# Editing a nanobody against a small heat shock protein domain

The site on this SHSP domain-containing protein from Pseudomonadota posed a mixed chemical problem. Two stretches of strand offered backbone hydrogen bonds, but their hydrophobic side chains alternated with polar and charged ones, and a nanobody had to accommodate both. All structures and binding effects here were predicted and may be mistaken.

Target: MRYRDPRAWMLAEAVEMLYSADQLQRQFFQIGHVDNAPCWEPPVDMYENEHELGLLIALPGVAPERFQVSLEAQAIVVRGERTFGASLGKGAILRLEIPYGRFERRIGLPDVGYEIADMQFENGCLRLHLEQRI

Starting nanobody: QVQLVESGGGLVQAGDSLRLSCAASGLTSTILSMGWFRQAPGREREFVASIRLRDGETYGTDSVKGRFAISRDNAKNTMYLQMNSLKPEDTAVYYCAAGQVVSGKFFPKYWGQGTQVTVSS

In silico complex, binder last:
């Protein structure tokens, strides 16, 4: 099984220390190296219907002002940052599994000529609707 | 590297018209919409109007509906705000912005420096 983690020198060490007893077997992110800074990769579903594509991107706890979407010739790139939860307040961390920090995901498209027709953010998920100009 | 430069602000009288321009350079693939915000003294910056770059679809806030029109010159990277029937309550610093629309709301990533519009009674 392949693991994906975001990487920050201190963040990666903290994540490994908190999960060392848990054997790291449930990691859902990879420490990346975009500009030598660690990042995690959001999970993505993709659906196709004739000249349309739907993408569903899991961004739990991410506000819309904290992410951006880029359209390349044959790819969608989602970038942003999930800040460590202010809702934790004062207390000890007992489990920390949802990735935080910088994220980036490059999603290859099945063809060229797609444009972003709509973006919705609901239930911690970014939903993209793409239409192909042909 | 994205740069937004506003122009066309000034002092006008109530009932006058004014056209703001925003010259954009260095736009990236992350910029899917452009728009205008304004900020009156002591108030929060508020959305005025936006335009989607791929097809020119526009949206405007209710307070300026029918009076302000946003447009874009496709041959140039320039966006305009035509402001008609100006009222003293339209007095504010007007900012050009570039970003994305998510769930019908404009989320700016880049801002211009702003241009002052003052409407005297």
């Amino acid at each position: 099984m392949r693991y994906r983690d975001p990487r920050a020198w201190m963040l990666a060490e903290a994540v490994e220390m908190l999960y060392s007893a848990d054997q790291l077997q449930r990691q859902f992110f990879q420490i990346g190296h975009v500009d030598n800074a660690p990042c995690w990769e959001p999970p993505v579903d993709m659906y196709e219907n004739e000249h349309e594509l739907g993408l569903l991107i899991a961004l739990p706890g991410v506000a819309p002002e904290r992410f951006q979407v880029s359209l390349e010739a044959q790819a969608i790139v989602v970038r942003g940052e999930r800040t460590f939860g202010a809702s934790l307040g004062k207390g000890a961390i007992l489990r920390l599994e949802i990735p935080y920090g910088r994220f980036e995901r490059r999603i290859g498209l099945p063809d060229v000529g797609y444009e972003i027709a709509d973006m919705q953010f609901e239930n911690g998920c970014l939903r993209l609707h793409l239409e192909q100009r042909i | 590297q994205v740069q937004l430069v506003e122009s066309g602000g000034g002092l006008v009288q109530a009932g006058d018209s004014l056209r703001l321009s925003c010259a954009a350079s260095g736009l990236t693939s992350t910029i899917l919409s452009m728009g205008w915000f304004r900020q009156a003294p002591g108030r929060e910056r508020e959305f005025v109007a936006s335009i989607r770059l791929r097809d020119g679809e526009t949206y405007g806030t209710d307070s300026v509906k029918g009076r302000f029109a946003i447009s874009r010159d496709n041959a140039k990277n320039t966006m305009y705000l035509q402001m008609n029937s100006l009222k003293p309550e339209d007095t504010a610093v007007y900012y050009c912005a570039a970003g994305q629309v998510v769930s019908g709301k404009f989320f700016p990533k880049y801002w211009g420096q702003g241009t002052q519009v003052t409407v005297s009674s």

Numbering is sequential along each chain, without an antibody scheme. The target's site comprised residues 64–71 and 115–133. The binder met it with CDR1 (positions 29–33), CDR2 (52–54) and CDR3 (100–110), and began as the current lead.

## Mutant 1

S29V/L32T/V101W/S103F left a far weaker predicted binder, with no reliable pose. The binder's Ser103 had hydrogen-bonded to the target's Met119, Gln120 and Phe121. Phenylalanine may have disrupted that network, though any of the edits could have contributed.

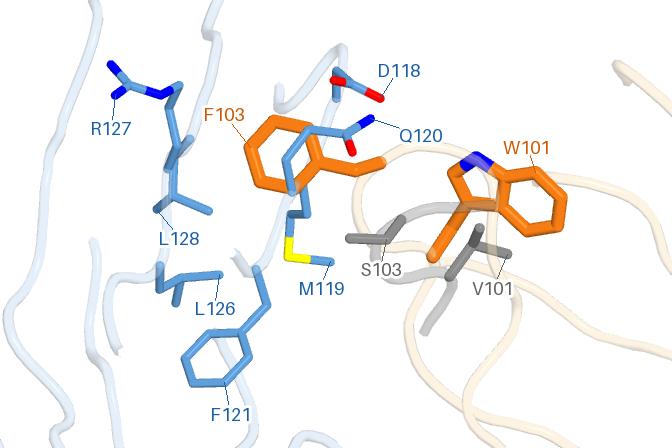
S103F and V101W overlaid on the earlier pose near target Met119–Phe121, with old side chains gray, new ones orange and target residues blue. Dashes in these pictures mark polar contacts in a single prediction; the text counts only contacts that most of the models share.

## Mutant 2

Edited by L32F/V101N, the binder was predicted to bind more strongly. Leu32 had only grazed the target, whereas Phe32 packed against its Val69, Leu71, Ile116 and Met119. Asn101 stayed peripheral, so better filling of this hydrophobic patch seemed the likelier cause. The binder's Ser29 also gained a backbone hydrogen bond to Leu71. This became the current lead.

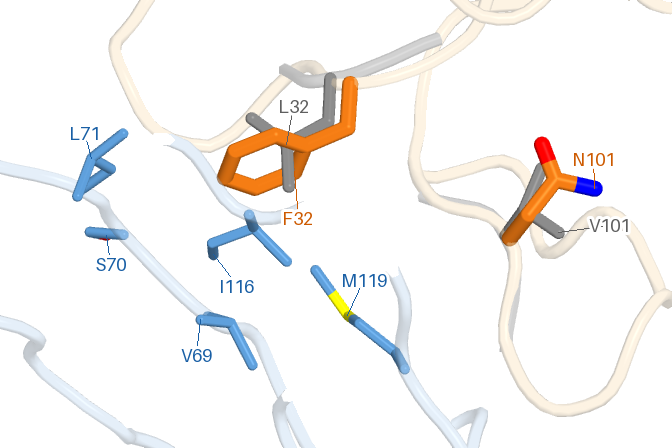
L32F and V101N with target Val69, Leu71, Ile116 and Met119.

## Mutant 3

Introducing T30S/V102I brought no real shift in predicted binding. Ser30 still lay against the target's Gln68 and Ser70 but lacked threonine's hydrogen bond. The larger Ile102 touched the same target residues as valine. Neither edit was kept.

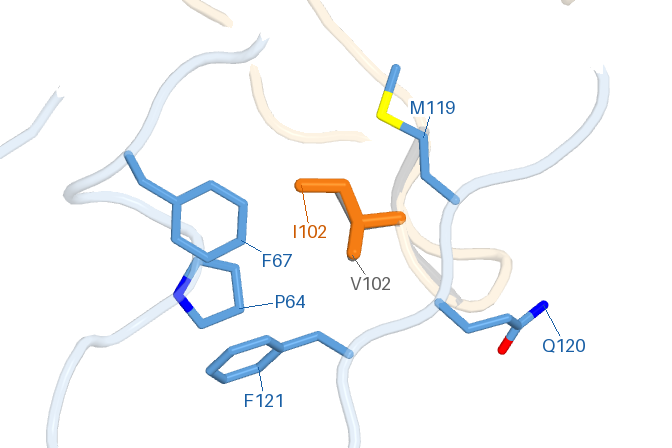
V102I with target Phe67 and Met119–Phe121.

## Mutant 4

The S29N/F32I/R52Y/S103I mutant's predicted affinity fell sharply. No credible complex emerged, so the cause was unresolved, but the edits removed both the binder's aromatic ring at 32 and its hydroxyl at 103.

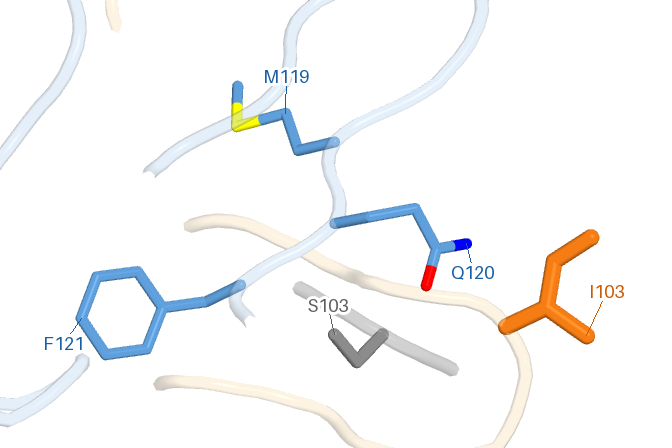
S103I overlaid on the earlier pose beside target Met119–Phe121.

## Mutant 5

What S103L/K109G did was lower predicted affinity drastically, leaving the pose uncertain. The binder's Lys109 had hydrogen-bonded to the backbone of target Pro64 and Phe67. Neither glycine there nor leucine at 103 could offer a side-chain hydrogen bond.

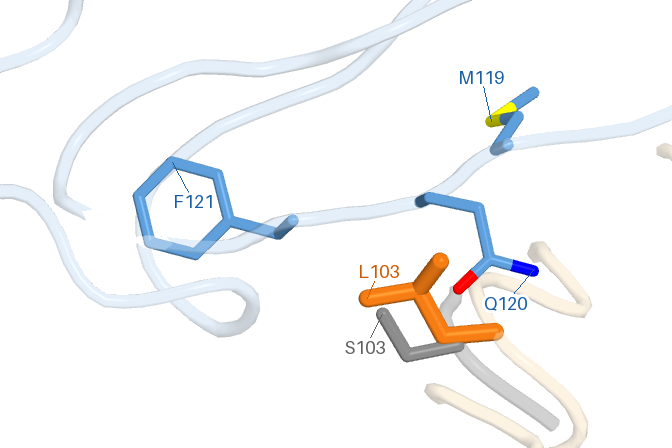
S103L overlaid on the earlier pose beside target Met119–Phe121.

## Mutant 6

R52I/R54W/Q100M/N101F left a much weaker binder in the prediction, without a dependable pose. Arg54 had formed salt bridges with the target's Glu115 and Glu131, and Gln100 had hydrogen-bonded to its Phe67 and Val69 backbone. The hydrophobic replacements could reproduce neither, but their effects were inseparable.

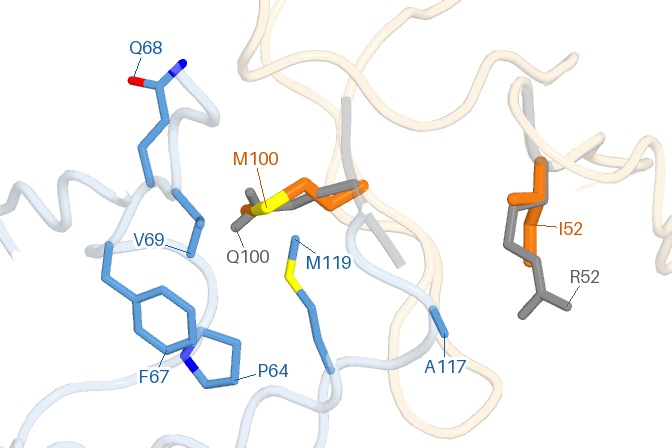
Q100M and R52I overlaid on the earlier pose with target Phe67–Val69, Ala117 and Met119.

## Mutant 7

With T30S/K109Q, the binder was expected to hold the target more strongly. Gln109 traded lysine's backbone contacts for packing and a hydrogen bond with the target's Gln68, which Ser30 also hydrogen-bonded. Amides pair well, and T30S had been in a neutral mutant, so Gln109 plausibly mattered more. This became the current lead.

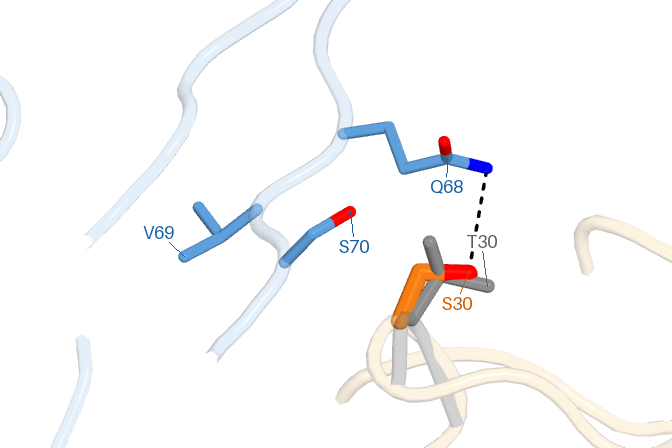
T30S with target Gln68, Val69 and Ser70.

## Mutant 8

Introducing S30R/F32W/S103T/Y110F produced a steep decline in predicted binding and no trustworthy pose. Threonine preserved the binder's hydroxyl at 103 but added a branch beside the backbone. Bulkier residues at 30 and 32 were equally plausible causes.

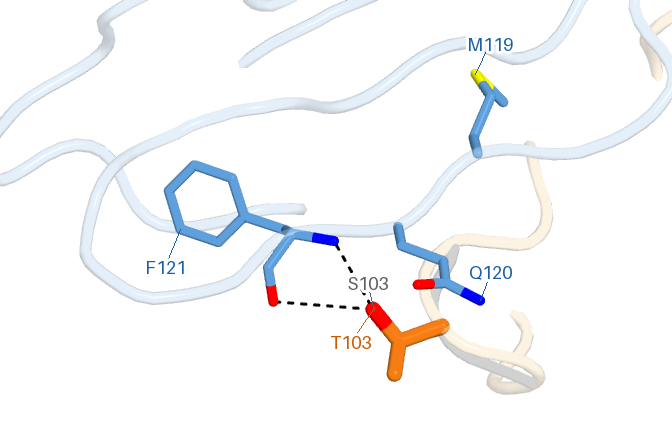
S103T with target Met119–Phe121.

## Mutant 9

The F107I/Q109N mutant's predicted affinity was roughly maintained. Ile107 covered the target's Pro64 and Glu65 as phenylalanine had, suggesting that a ring was unnecessary. The shorter Asn109 kept the hydrogen bond to Gln68 but lost its packing, while the binder's Lys105 gained a salt bridge to Glu65. The current lead stood.

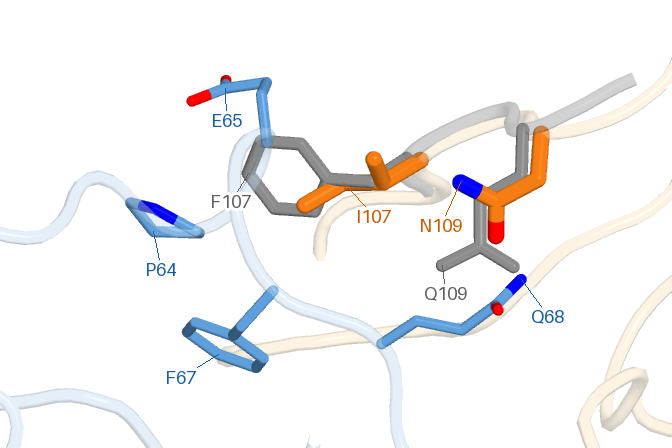
F107I and Q109N with target Pro64, Glu65, Phe67 and Gln68.

## Mutant 10

The effect of S103L/F107P was to cut predicted affinity severely, with no settled pose. Leucine again removed the binder's polar side chain at 103, and proline may have distorted CDR3 where it met the target's Pro64 and Glu65.

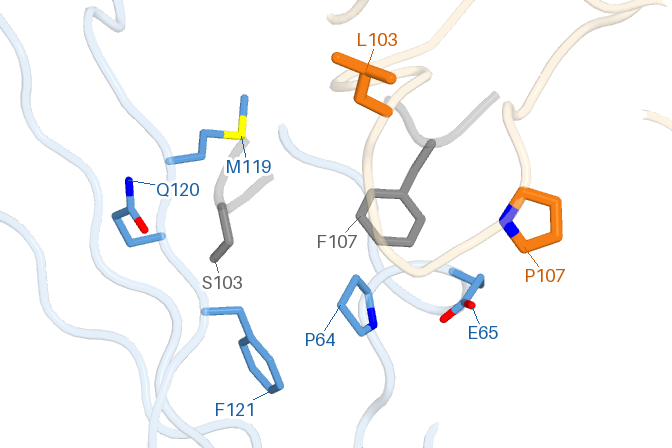
S103L and F107P overlaid on the earlier pose with target Pro64, Glu65 and Met119–Phe121.

## Mutant 11

Q100V/Q109H made for a far weaker predicted binder. Val100 had no lasting target contact, forfeiting glutamine's hydrogen bonds to the Phe67 and Val69 backbone. His109 touched the target's Gln68 without hydrogen-bonding to it. Both losses probably loosened the grip on that strand.

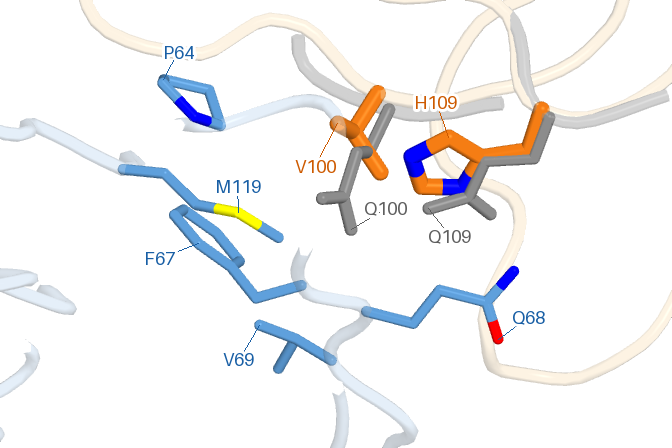
Q109H and Q100V with target Phe67–Val69 and Met119.

## Mutant 12

Given F32R/R54S, the binder was predicted to bind much less strongly, and in a different pose. Arg32 left the hydrophobic patch, a poor home for a charge, and merely brushed the target's Ala117 and Asp118. Ser54 offered nothing in place of arginine's salt bridges.

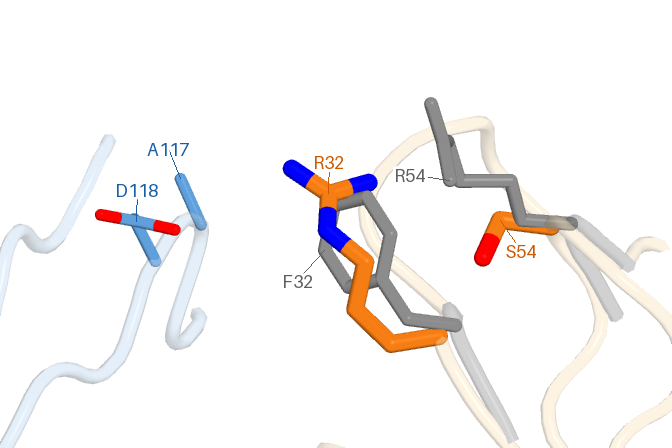
F32R and R54S near target Ala117 and Asp118, with the old binder laid onto the new pose.

## Mutant 13

Introducing S29W/F32M gave a large decline in computed binding. Trp29 packed against the target's Leu71 and Arg133 but lost serine's hydrogen bonds to the Leu71 backbone. Met32 retained only Ile116 of the target's patch, suggesting that a flexible chain substituted poorly for the ring.

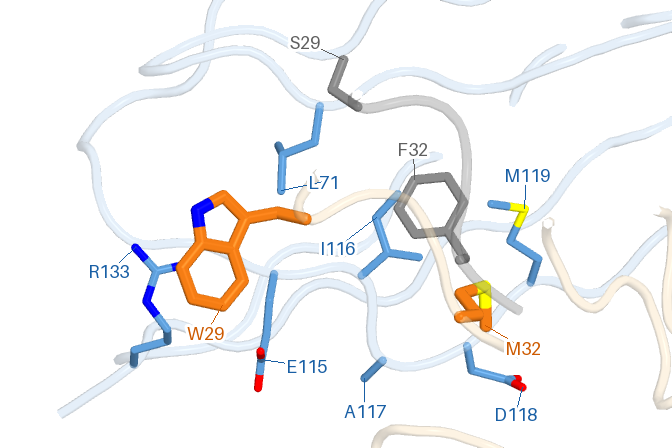
F32M and S29W with target Leu71, Ile116, Met119 and Arg133.

## Mutant 14

The S103Y/Y110R mutant's predicted affinity dropped steeply, and no convincing pose remained. The binder's Tyr110 had scarcely reached the target's Gln68, so suspicion fell mainly on the large ring at 103.

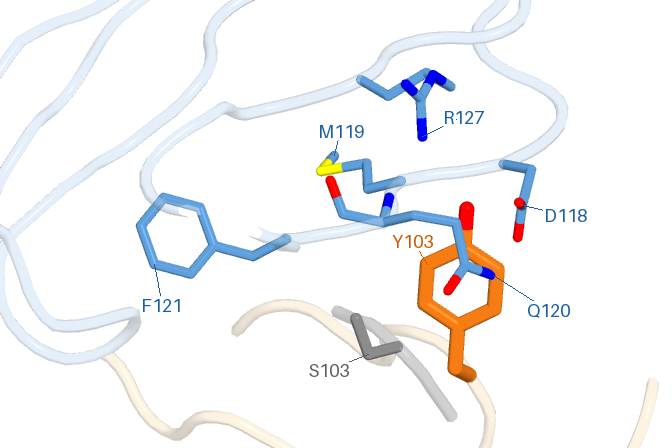
S103Y overlaid on the earlier pose near target Asp118–Phe121 and Arg127.

## Mutant 15

What S29L/F32I did was greatly lower predicted affinity. Leu29 touched the target's Leu71 without hydrogen-bonding to it, while Ile32 reached Ile116 and Met119 but no longer Leu71. Hydrophobicity alone apparently sufficed for neither binder position, or at least not for the pair.

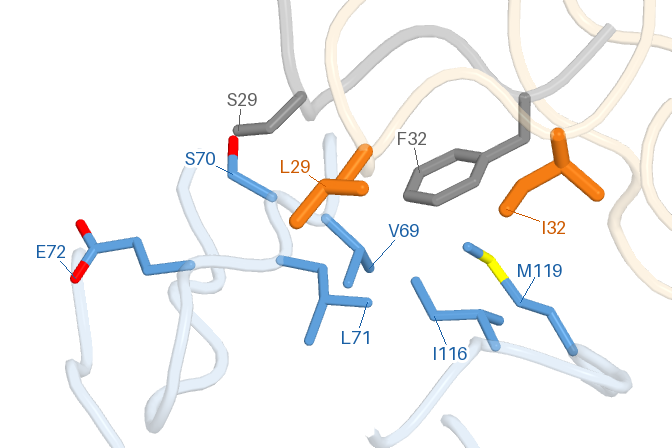
F32I and S29L with target Val69–Glu72, Ile116 and Met119.

## Mutant 16

S29I/F32L/V102S/S103T left a much weaker predicted binder that could not be reliably placed. The binder's Val102 had packed against target Phe67, Met119 and Phe121, an unpromising setting for serine, but the other edits also altered close contacts.

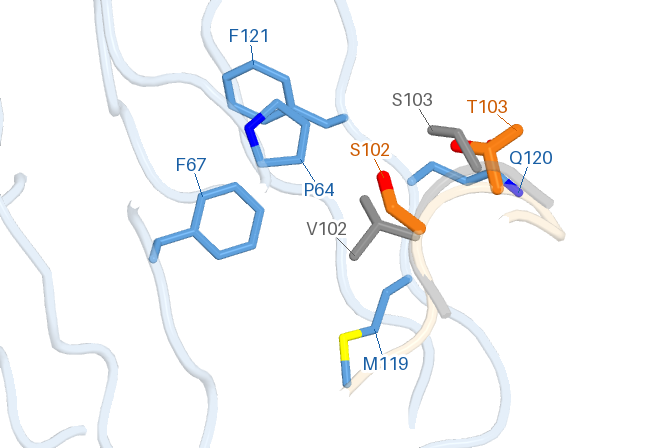
V102S and S103T overlaid on the earlier pose with target Phe67 and Met119–Phe121.

## Mutant 17

Edited by S29D/Q100I, the binder was expected to bind far less strongly. Asp29 packed against the target's Ser70 and Leu71, and Ile100 against its Phe67, Val69 and Met119. Both positions lost their hydrogen bonds to the target backbone, for which packing seemingly could not compensate.

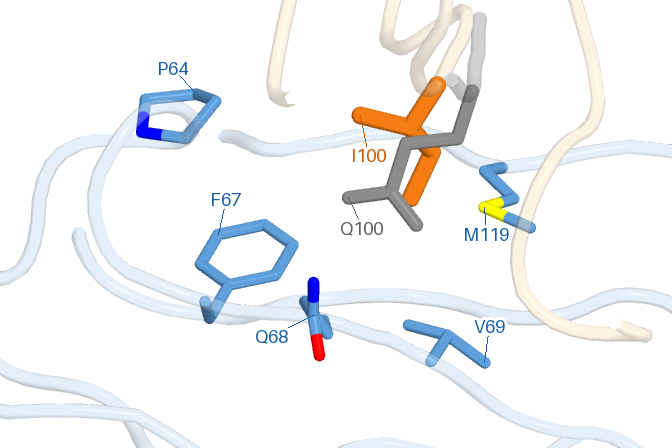
Q100I with target Phe67–Val69 and Met119.

## Mutant 18

Introducing S33A/R54F/V102I/S103N brought an improvement in predicted binding. Phe54 gave up the salt bridges but lay across the target's Glu115, Ile116, Ala117, Glu131 and Arg133, and its backbone hydrogen-bonded to Arg133. The binder's Arg52 gained a salt bridge to Asp118.

Asn103 kept the hydrogen bonds to the target's Met119 and Phe121 backbone and packed against Gln120 instead of hydrogen-bonding to it. Ile102 added contact with Gln120, while Ala33 made no steady contact. No edit could be credited alone, and all were kept.

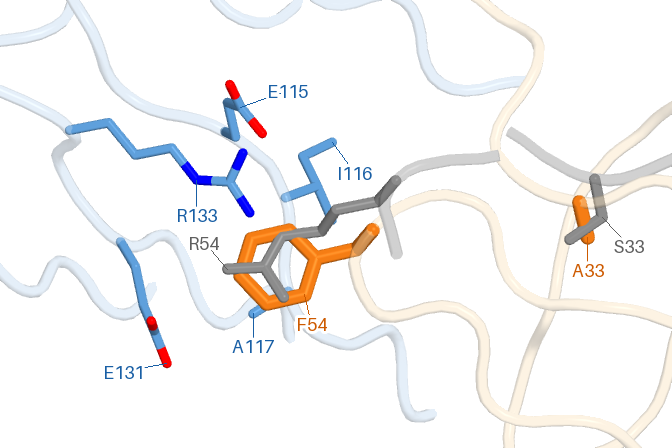
R54F and S33A with target Glu115–Ala117, Glu131 and Arg133.

## The resulting design

Mutant 18 was the best design overall, with a confidently modelled interface and far better predicted binding than the start. It carried T30S/L32F/S33A/R54F/V101N/V102I/S103N/K109Q.

Final nanobody: QVQLVESGGGLVQAGDSLRLSCAASGLTSSIFAMGWFRQAPGREREFVASIRLFDGETYGTDSVKGRFAISRDNAKNTMYLQMNSLKPEDTAVYYCAAGQNINGKFFPQYWGQGTQVTVSS

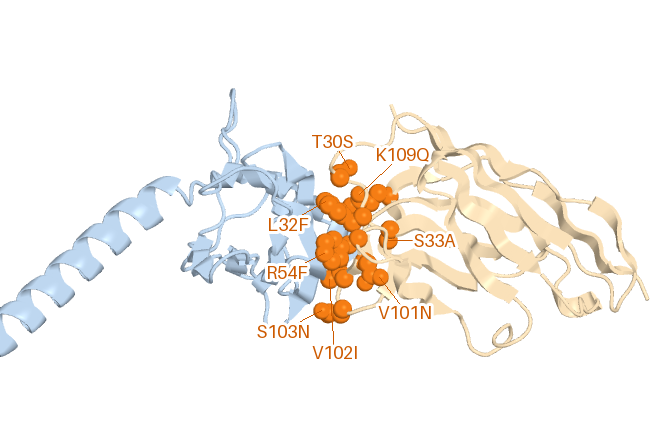
The final complex, with the target pale blue, the binder pale orange and side chains differing from the start as orange spheres.

## What this target wants

The predictions favored hydrogen bonds to the target's backbone from three polar binder residues: Ser29 to Leu71, Gln100 to Phe67 and Val69, and serine or asparagine at 103 to Met119 and Phe121. Between these, they favored Phe32 on the target's Val69, Leu71, Ile116 and Met119, and valine or isoleucine at 102 against its Phe67 and Phe121.

The margins were more tolerant. The binder accepted serine or threonine at 30 and an amide at 109 beside target Gln68, phenylalanine or isoleucine at 107 over Pro64, and arginine or phenylalanine at 54 near Glu115 and Glu131.

The predictions argued against replacing Ser29, Phe32 or Gln100, and against hydrophobic, aromatic or beta-branched residues at 103. Because edits always came in combination, each of these preferences remains an inference.